A tryptophan on one of the target's helices is the most distinctive residue of this site, which spans helical surface and a loop bearing an arginine and a proline. The target is a ribbon-helix-helix domain-containing protein from Thermofilum sp., and the binder is a nanobody.

Target sequence: MTRKKRFGVSLDKETFELLDGVAKGLGVDRSRLIALATREYLAGQLHFTRPHECEGVLILSYSSSDKSEVDELLESSGPLIVSRSHLHTKAGCCVEMLYVRGPSDSIWNLHASANKVCKECRYVPVCL

Starting nanobody: QVQLQESGGGLVQPGGSLRLSCAASGDGFVILAMGWYRQSPGKQRELVATIAIDGDTYHVYSVKGRFTISRENAKNAWYLQMNSLKPEDTGVYYCHAKLLGFGQSWGQGTQVTVSS

The predicted pose of the binder on its target:
């Protein structure tokens, strides 16, 4: 039987108020929410710690002023990209939806490069 | 920011051994996986070995049984022990770190030359 570990945390006021408000409103412990959020955040990145062949959906959102930089990035990653859809939201953001397939290290590199340019970058692996 | 520094490359005869070292310095980072890549003349950079934050290791087929990746948690350092070196192992070896937040960092490289 695994014992829980105790430790203290320091959070900015806005983050704490969101955590506390949700916990109170739903009747759950703050510790439970922290544990769930930590597991969720880490799982998506720990997937990449072991090299493997991977495929999945990569979603990018970015300002139209960054479109040419994003286009160059995606052009240089052409072998990874199986399909690509470009969308323009009502709010004026560009959204790229990519189905990618290849070495997990190459997908990590694409994701890492996109993080430097895009407002949001998210990867969902498919068929682990 | 994290900075990676390799050491331990050199010239060695076939069948010889070398030990590469990589040290990470800086603050505000978490390493999820540590690795070694190599680039032979005229070829693209390729994976050699990785070690995950939980200690699990991976070695590509061409080096399995000859190379061993390891780490020292307290020093933010990892190593590549290279035994039974062959001329085809010649190249520039780079240490690499996958960082929490989908980041990464590369060393500047160390030359390994295997020739008689």
């Amino acid at each position: 039987m695994t014992r829980k570990k105790r430790f203290g945390v320091s959070l900015d006021k806005e983050t704490f108020e969101l955590l506390d408000g949700v916990a109170k409103g739903l009747g759950v412990d703050r510790s439970r929410l922290i544990a769930l959020a930590t597991r969720e955040y880490l799982a998506g990145q720990l997937h990449f710690t072991r090299p493997h062949e991977c495929e999945g959906v990569l979603i990018l959102s970015y300002s139209s002023s960054d479109k040419s930089e994003v286009d160059e990035l995606l052009e240089s990653s052409g072998p990874l990209i199986v399909s690509r859809s470009h969308l323009h939201t009502k709010a004026g953001c560009c959204v790229e939806m990519l189905y990618v397939r290849g070495p997990s290290d190459s997908i990590w590199n694409l994701h890492a490069s996109a993080n430097k340019v895009c407002k949001e970058c998210r990867y969902v692996p498919v068929c682990l | 920011q994290v900075q990676l520094q390799e050491s331990g490359g050199g010239l060695v005869q076939p069948g010889g051994s070398l030990r590469l070292s990589c040290a990470a310095s800086g603050d505000g980072f978490v390493i999820l996986a540590m690795g070694w890549y190599r680039q032979s003349p005229g070829k693209q950079r390729e994976l050699v070995a990785t070690i995950a934050i939980d200690g699990d290791t991976y070695h590509v087929y061409s080096v399995k049984g000859r190379f061993t990746i390891s780490r020292e948690n307290a020093k933010n350092a990892w190593y590549l022990q290279m035994n039974s070196l062959k001329p085809e192992d010649t190249g520039v070896y780079y240490c690499h770190a996958k960082l929490l937040g989908f980041g990464q960092s590369w060393g500047q490289g160390t030359q390994v030359t295997v020739s008689s």

All structures and effects described here came from a structure prediction model, not from measurement, and real binding may differ. Residues are numbered sequentially along each chain, without an antibody numbering scheme.

## Step 1: I53->F

In CDR2 of the starting binder, I53 only grazed target L46. With the starting design as the point of comparison, the predicted binding outcome for I53->F was a gain. The phenylalanine lay against both L46 and T49 of the target, probably because its larger ring reached nonpolar surface that isoleucine left uncovered. The edit entered the running best.

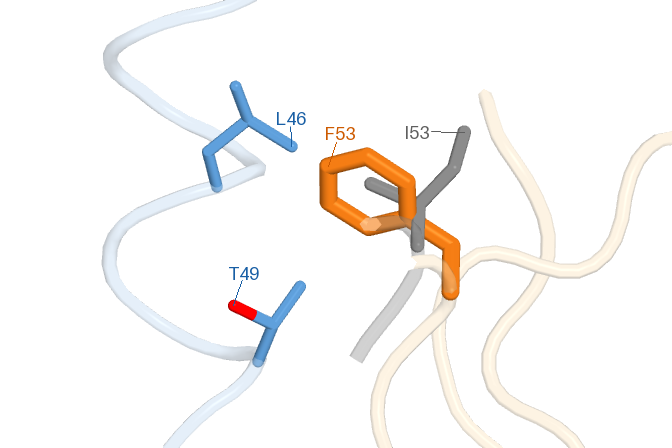
I53->F beside target L46 and T49, with the old side chain gray, the new one orange and target residues blue. Each close-up shows one of several predicted models, with close polar atoms joined by dashes; only those that persist from model to model count as bonds in the text.

## Step 2: F102->S

Binder F102, in CDR3, nestled among target Q45, F48, W108 and H111, while its backbone hydrogen-bonded to Q45 and N115. When F102->S was introduced into the running best, predicted binding declined. Serine held Q45 through backbone and side-chain hydrogen bonds, and binder L100 gained contact with Q45, but the ring's packing and the N115 bond disappeared. A small polar group likely could not replace a ring in this aromatic pocket. F102 stayed.

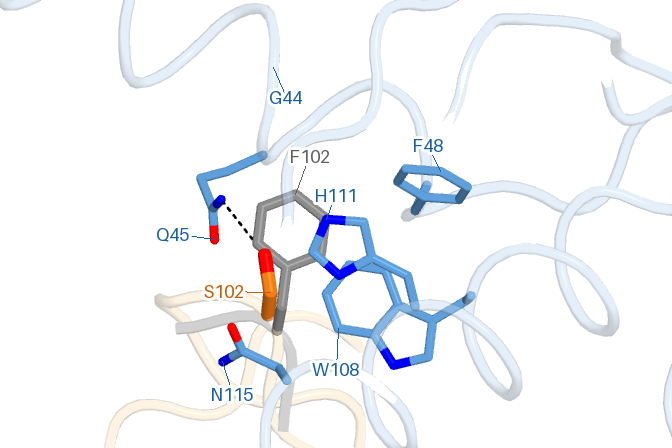
F102->S with target G44, Q45, F48, W108, H111 and N115.

## Step 3: F102->Y

This edit added a hydroxyl to the binder ring lying among target Q45, F48, W108 and H111. Taken on its own, F102->Y appeared binding-neutral in the prediction. Tyrosine kept those neighbors and the backbone bond to Q45, though not the one to N115. This suggested that the ring mattered more than the N115 bond. The edit was not kept.

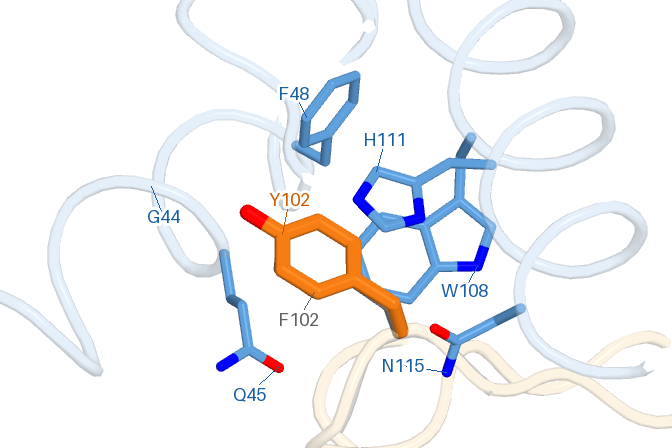
F102->Y with target G44, Q45, F48, W108, H111 and N115.

## Step 4: K98->D

Binder K98, in CDR3, formed a salt bridge with target D105 and rested against F48 and W108. The binder was altered by K98->D, and its predicted grip was thereby greatly loosened. The model could not place this variant reliably, so its contacts were unknown. Plausibly, a short acidic side chain was repelled by D105 and offered little to the aromatic rings. The edit was discarded.

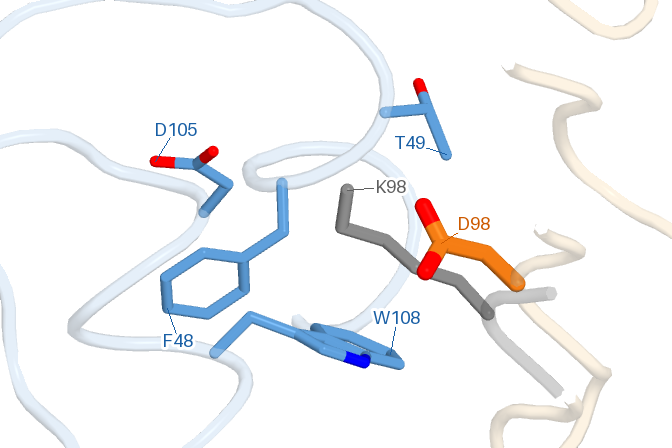
K98->D with target F48, T49, D105 and W108.

## Step 5: K98->M

Here the binder lysine that paired with target D105 and touched F48 and W108 gave way to an uncharged chain. Against the running best, the computed binding outcome for K98->M was a gain. Methionine gave up the salt bridge but contacted F48, T49 and W108. Elsewhere, binder A33 met target T49, and binder T50 lost touch with target P51. The position seemed to value a long nonpolar chain above a charge pair, perhaps because partly burying a charge is costly. M98 joined F53 in the running best.

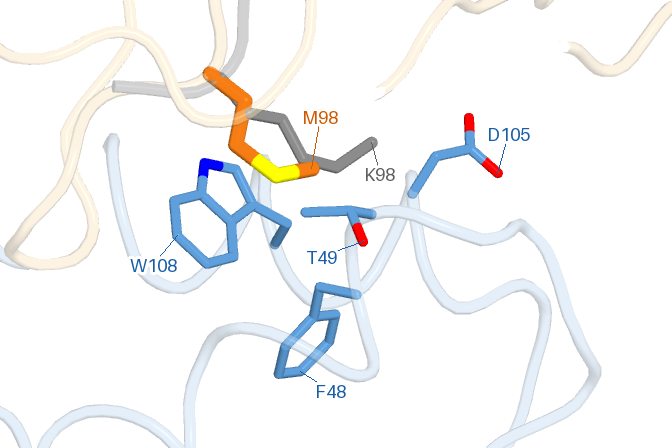
K98->M with target F48, T49, D105 and W108.

## Step 6: L100->I

Binder L100, in CDR3, leaned on target Y41. When L100->I was introduced, modelled binding held steady. Isoleucine also touched Y41, although binder F102 lost its backbone bond to target Q45. Either isomer apparently supplied enough nonpolar surface for the tyrosine. L100 was retained.

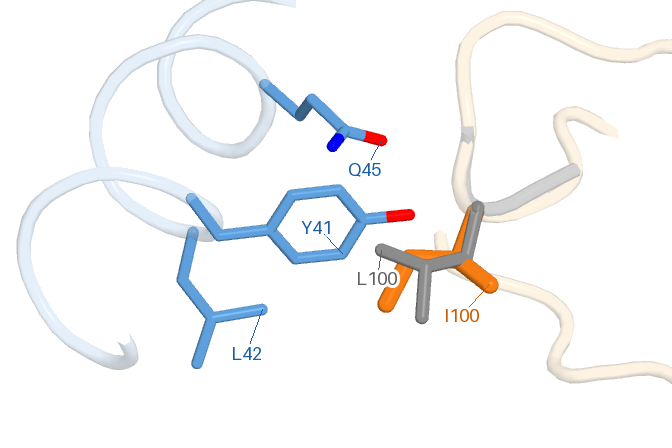
L100->I with target Y41, L42 and Q45.

## Step 7: D54->P

Binder D54, in CDR2, made a salt bridge with R50 in the target's loop. Taken alone, D54->P appeared to disfavor binding in the model. Proline hardly reached R50, and binder F53 lost target L46, while binder A52 gained contact with T49. The missing charge, a loop reshaped by proline's rigid backbone, or both could have been responsible. D54 stayed.

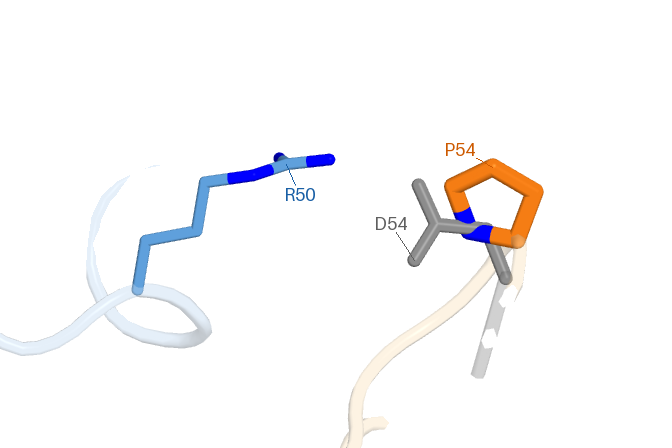
D54->P beside target R50.

## Step 8: Y58->W

Binder Y58, in CDR2, lay against target P51. The binder was altered by Y58->W, which tightened its predicted grip. Tryptophan touched the same proline and found no new partner, so the contacts alone did not explain the gain. Proline stacks well on aromatic faces, and the broader indole may have covered it better. W58 was carried forward with F53 and M98.

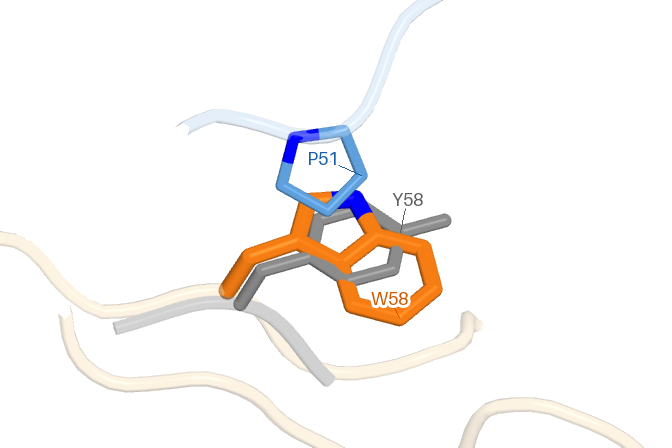
Y58->W beside target P51.

## Step 9: D56->Q

Binder D56, in CDR2, both rested against target R50 and formed a salt bridge with it. Compared with the running best, the expected binding outcome for D56->Q was a wash. Glutamine kept the contact without the charge pair. That bridge may have added little because binder D54 already paired with the arginine. The edit was not adopted.

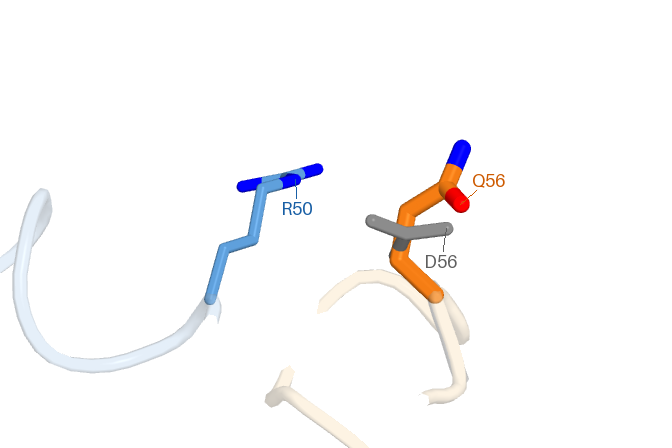
D56->Q beside target R50.

## Step 10: G103->Y

Binder G103, in CDR3, hydrogen-bonded to target W108 through its backbone. With G103->Y introduced into the running best, predicted binding stayed level. The backbone bond survived, the new ring touched target N115, and binder Q104 gained a hydrogen bond to target N109. There seemed to be room for a ring, but these contacts with polar residues brought no net benefit. G103 remained.

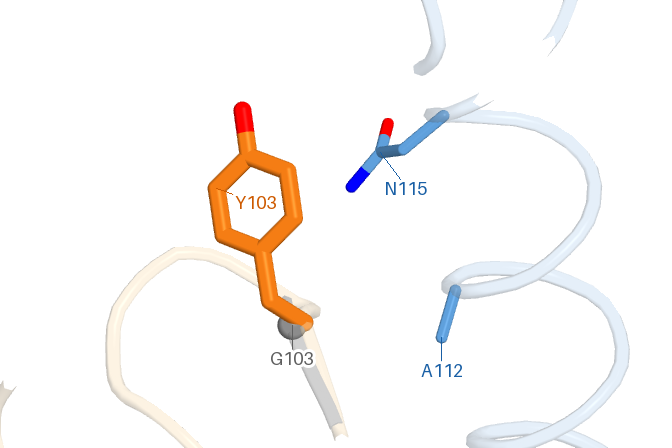
G103->Y with target A112 and N115.

## Step 11: F102->W

This edit enlarged the binder ring held by target Q45, F48, W108 and H111. On its own, F102->W appeared neutral for computed binding. Tryptophan kept those contacts and also reached target G44 and Y123, retaining the backbone bond to Q45 but losing the one to N115. Phenylalanine probably already covered the useful part of the pocket, and it was kept.

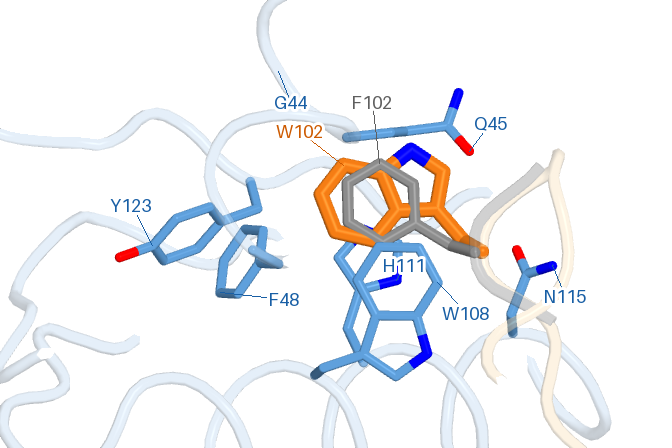
F102->W with target G44, Q45, F48, W108, H111, N115 and Y123.

## Step 12: D56->V

The binder was altered by D56->V, replacing an aspartate that touched and charge-paired with target R50. Its modelled grip was kept as it was. Valine still lay against the arginine without a salt bridge, suggesting that the position did not even need a polar group. The running best was unchanged.

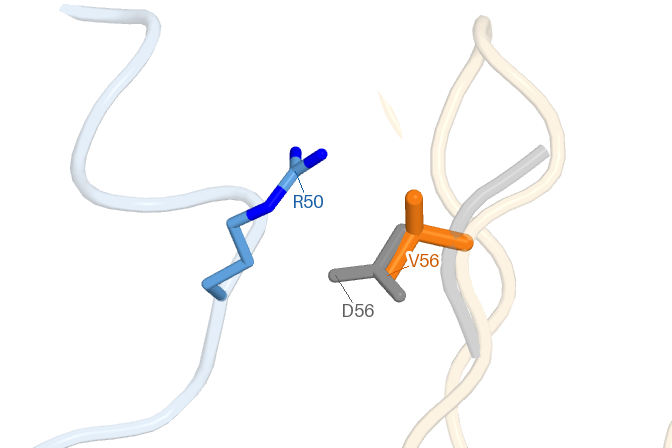
D56->V beside target R50.

## Step 13: D56->S

Binder D56, with its packing and salt bridge to target R50, was next exchanged for a small alcohol. The predicted outcome for D56->S, relative to the running best, was no real change in binding. Serine hydrogen-bonded to R50 instead. Such different side chains faring alike implied a permissive position, and D56 stayed.

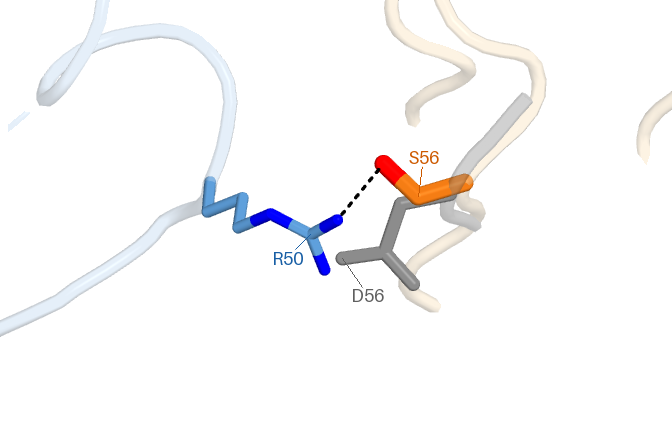
D56->S beside target R50.

## Step 14: D54->E

This edit lengthened binder D54, a salt-bridge partner of target R50. When D54->E was introduced, expected binding held steady. Glutamate preserved the bridge, the flexible arginine presumably accommodating the extra length. This fitted a role for charge at 54, without ruling out a backbone effect in the proline variant. D54 was retained.

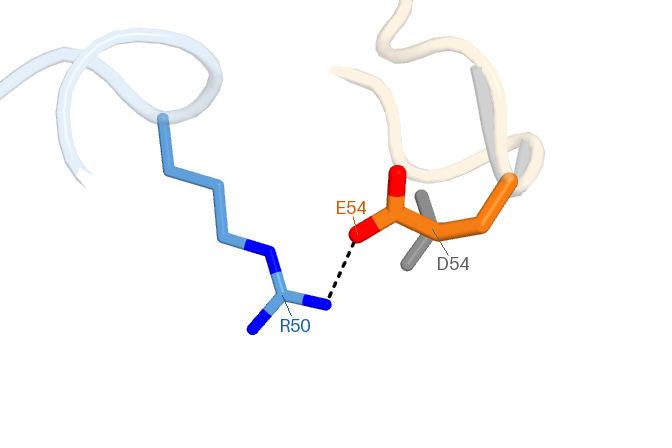
D54->E beside target R50.

## Step 15: F102->L

An aliphatic side chain replaced the binder ring that sat among target Q45, F48, W108 and H111. Taken on its own, F102->L appeared to strongly disfavor predicted binding. Leucine touched W108, H111 and N115 and kept the backbone bond to Q45, but lost the packing against Q45 and F48 and the backbone bond to N115. Binder L32 picked up contact with Q45. The pocket seemed to need a flat ring rather than just hydrophobicity, although the contacts did not explain why leucine cost more than serine. F102 stayed.

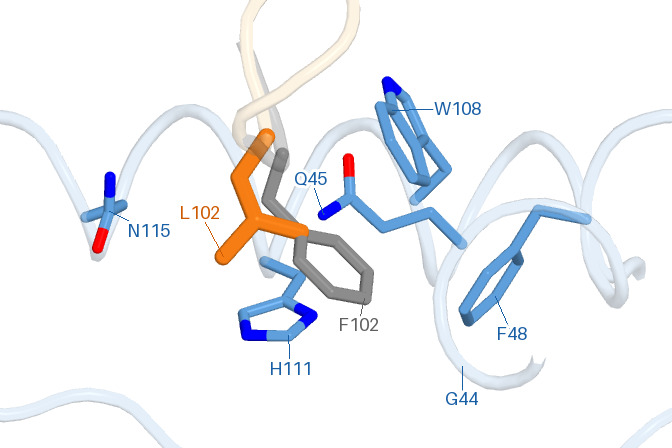
F102->L with target G44, Q45, F48, W108, H111 and N115.

## The final design

The best design overall carried I53->F + K98->M + Y58->W. It was predicted to bind far better than the start, with moderate confidence in the modelled interface.

Final nanobody: QVQLQESGGGLVQPGGSLRLSCAASGDGFVILAMGWYRQSPGKQRELVATIAFDGDTWHVYSVKGRFTISRENAKNAWYLQMNSLKPEDTGVYYCHAMLLGFGQSWGQGTQVTVSS

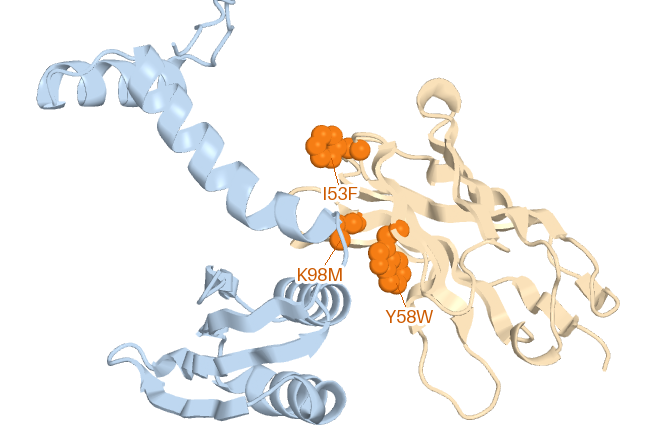
The whole final complex, with the target pale blue, the binder pale orange and side chains that differ from the start as orange spheres.

## What this target wants

The predictions favored an aromatic ring at binder 102, in the pocket of target Q45, F48, W108 and H111, with phenylalanine, tyrosine and tryptophan about equal. They also favored methionine at binder 98 against target F48, T49 and W108, phenylalanine at 53 against L46, and tryptophan at 58 over P51. Either acid served at binder 54, opposite target R50.

Binder 56 tolerated varied chemistry, 100 took leucine or isoleucine, and 103 took glycine or tyrosine. Backbone hydrogen bonds from binder residues 101 to 103 also tied CDR3 to target Q45, W108 and N115 in the final model.

The substitutions to avoid, by these predictions, were aspartate at binder 98 and leucine at 102 above all, followed by serine at 102 and proline at 54.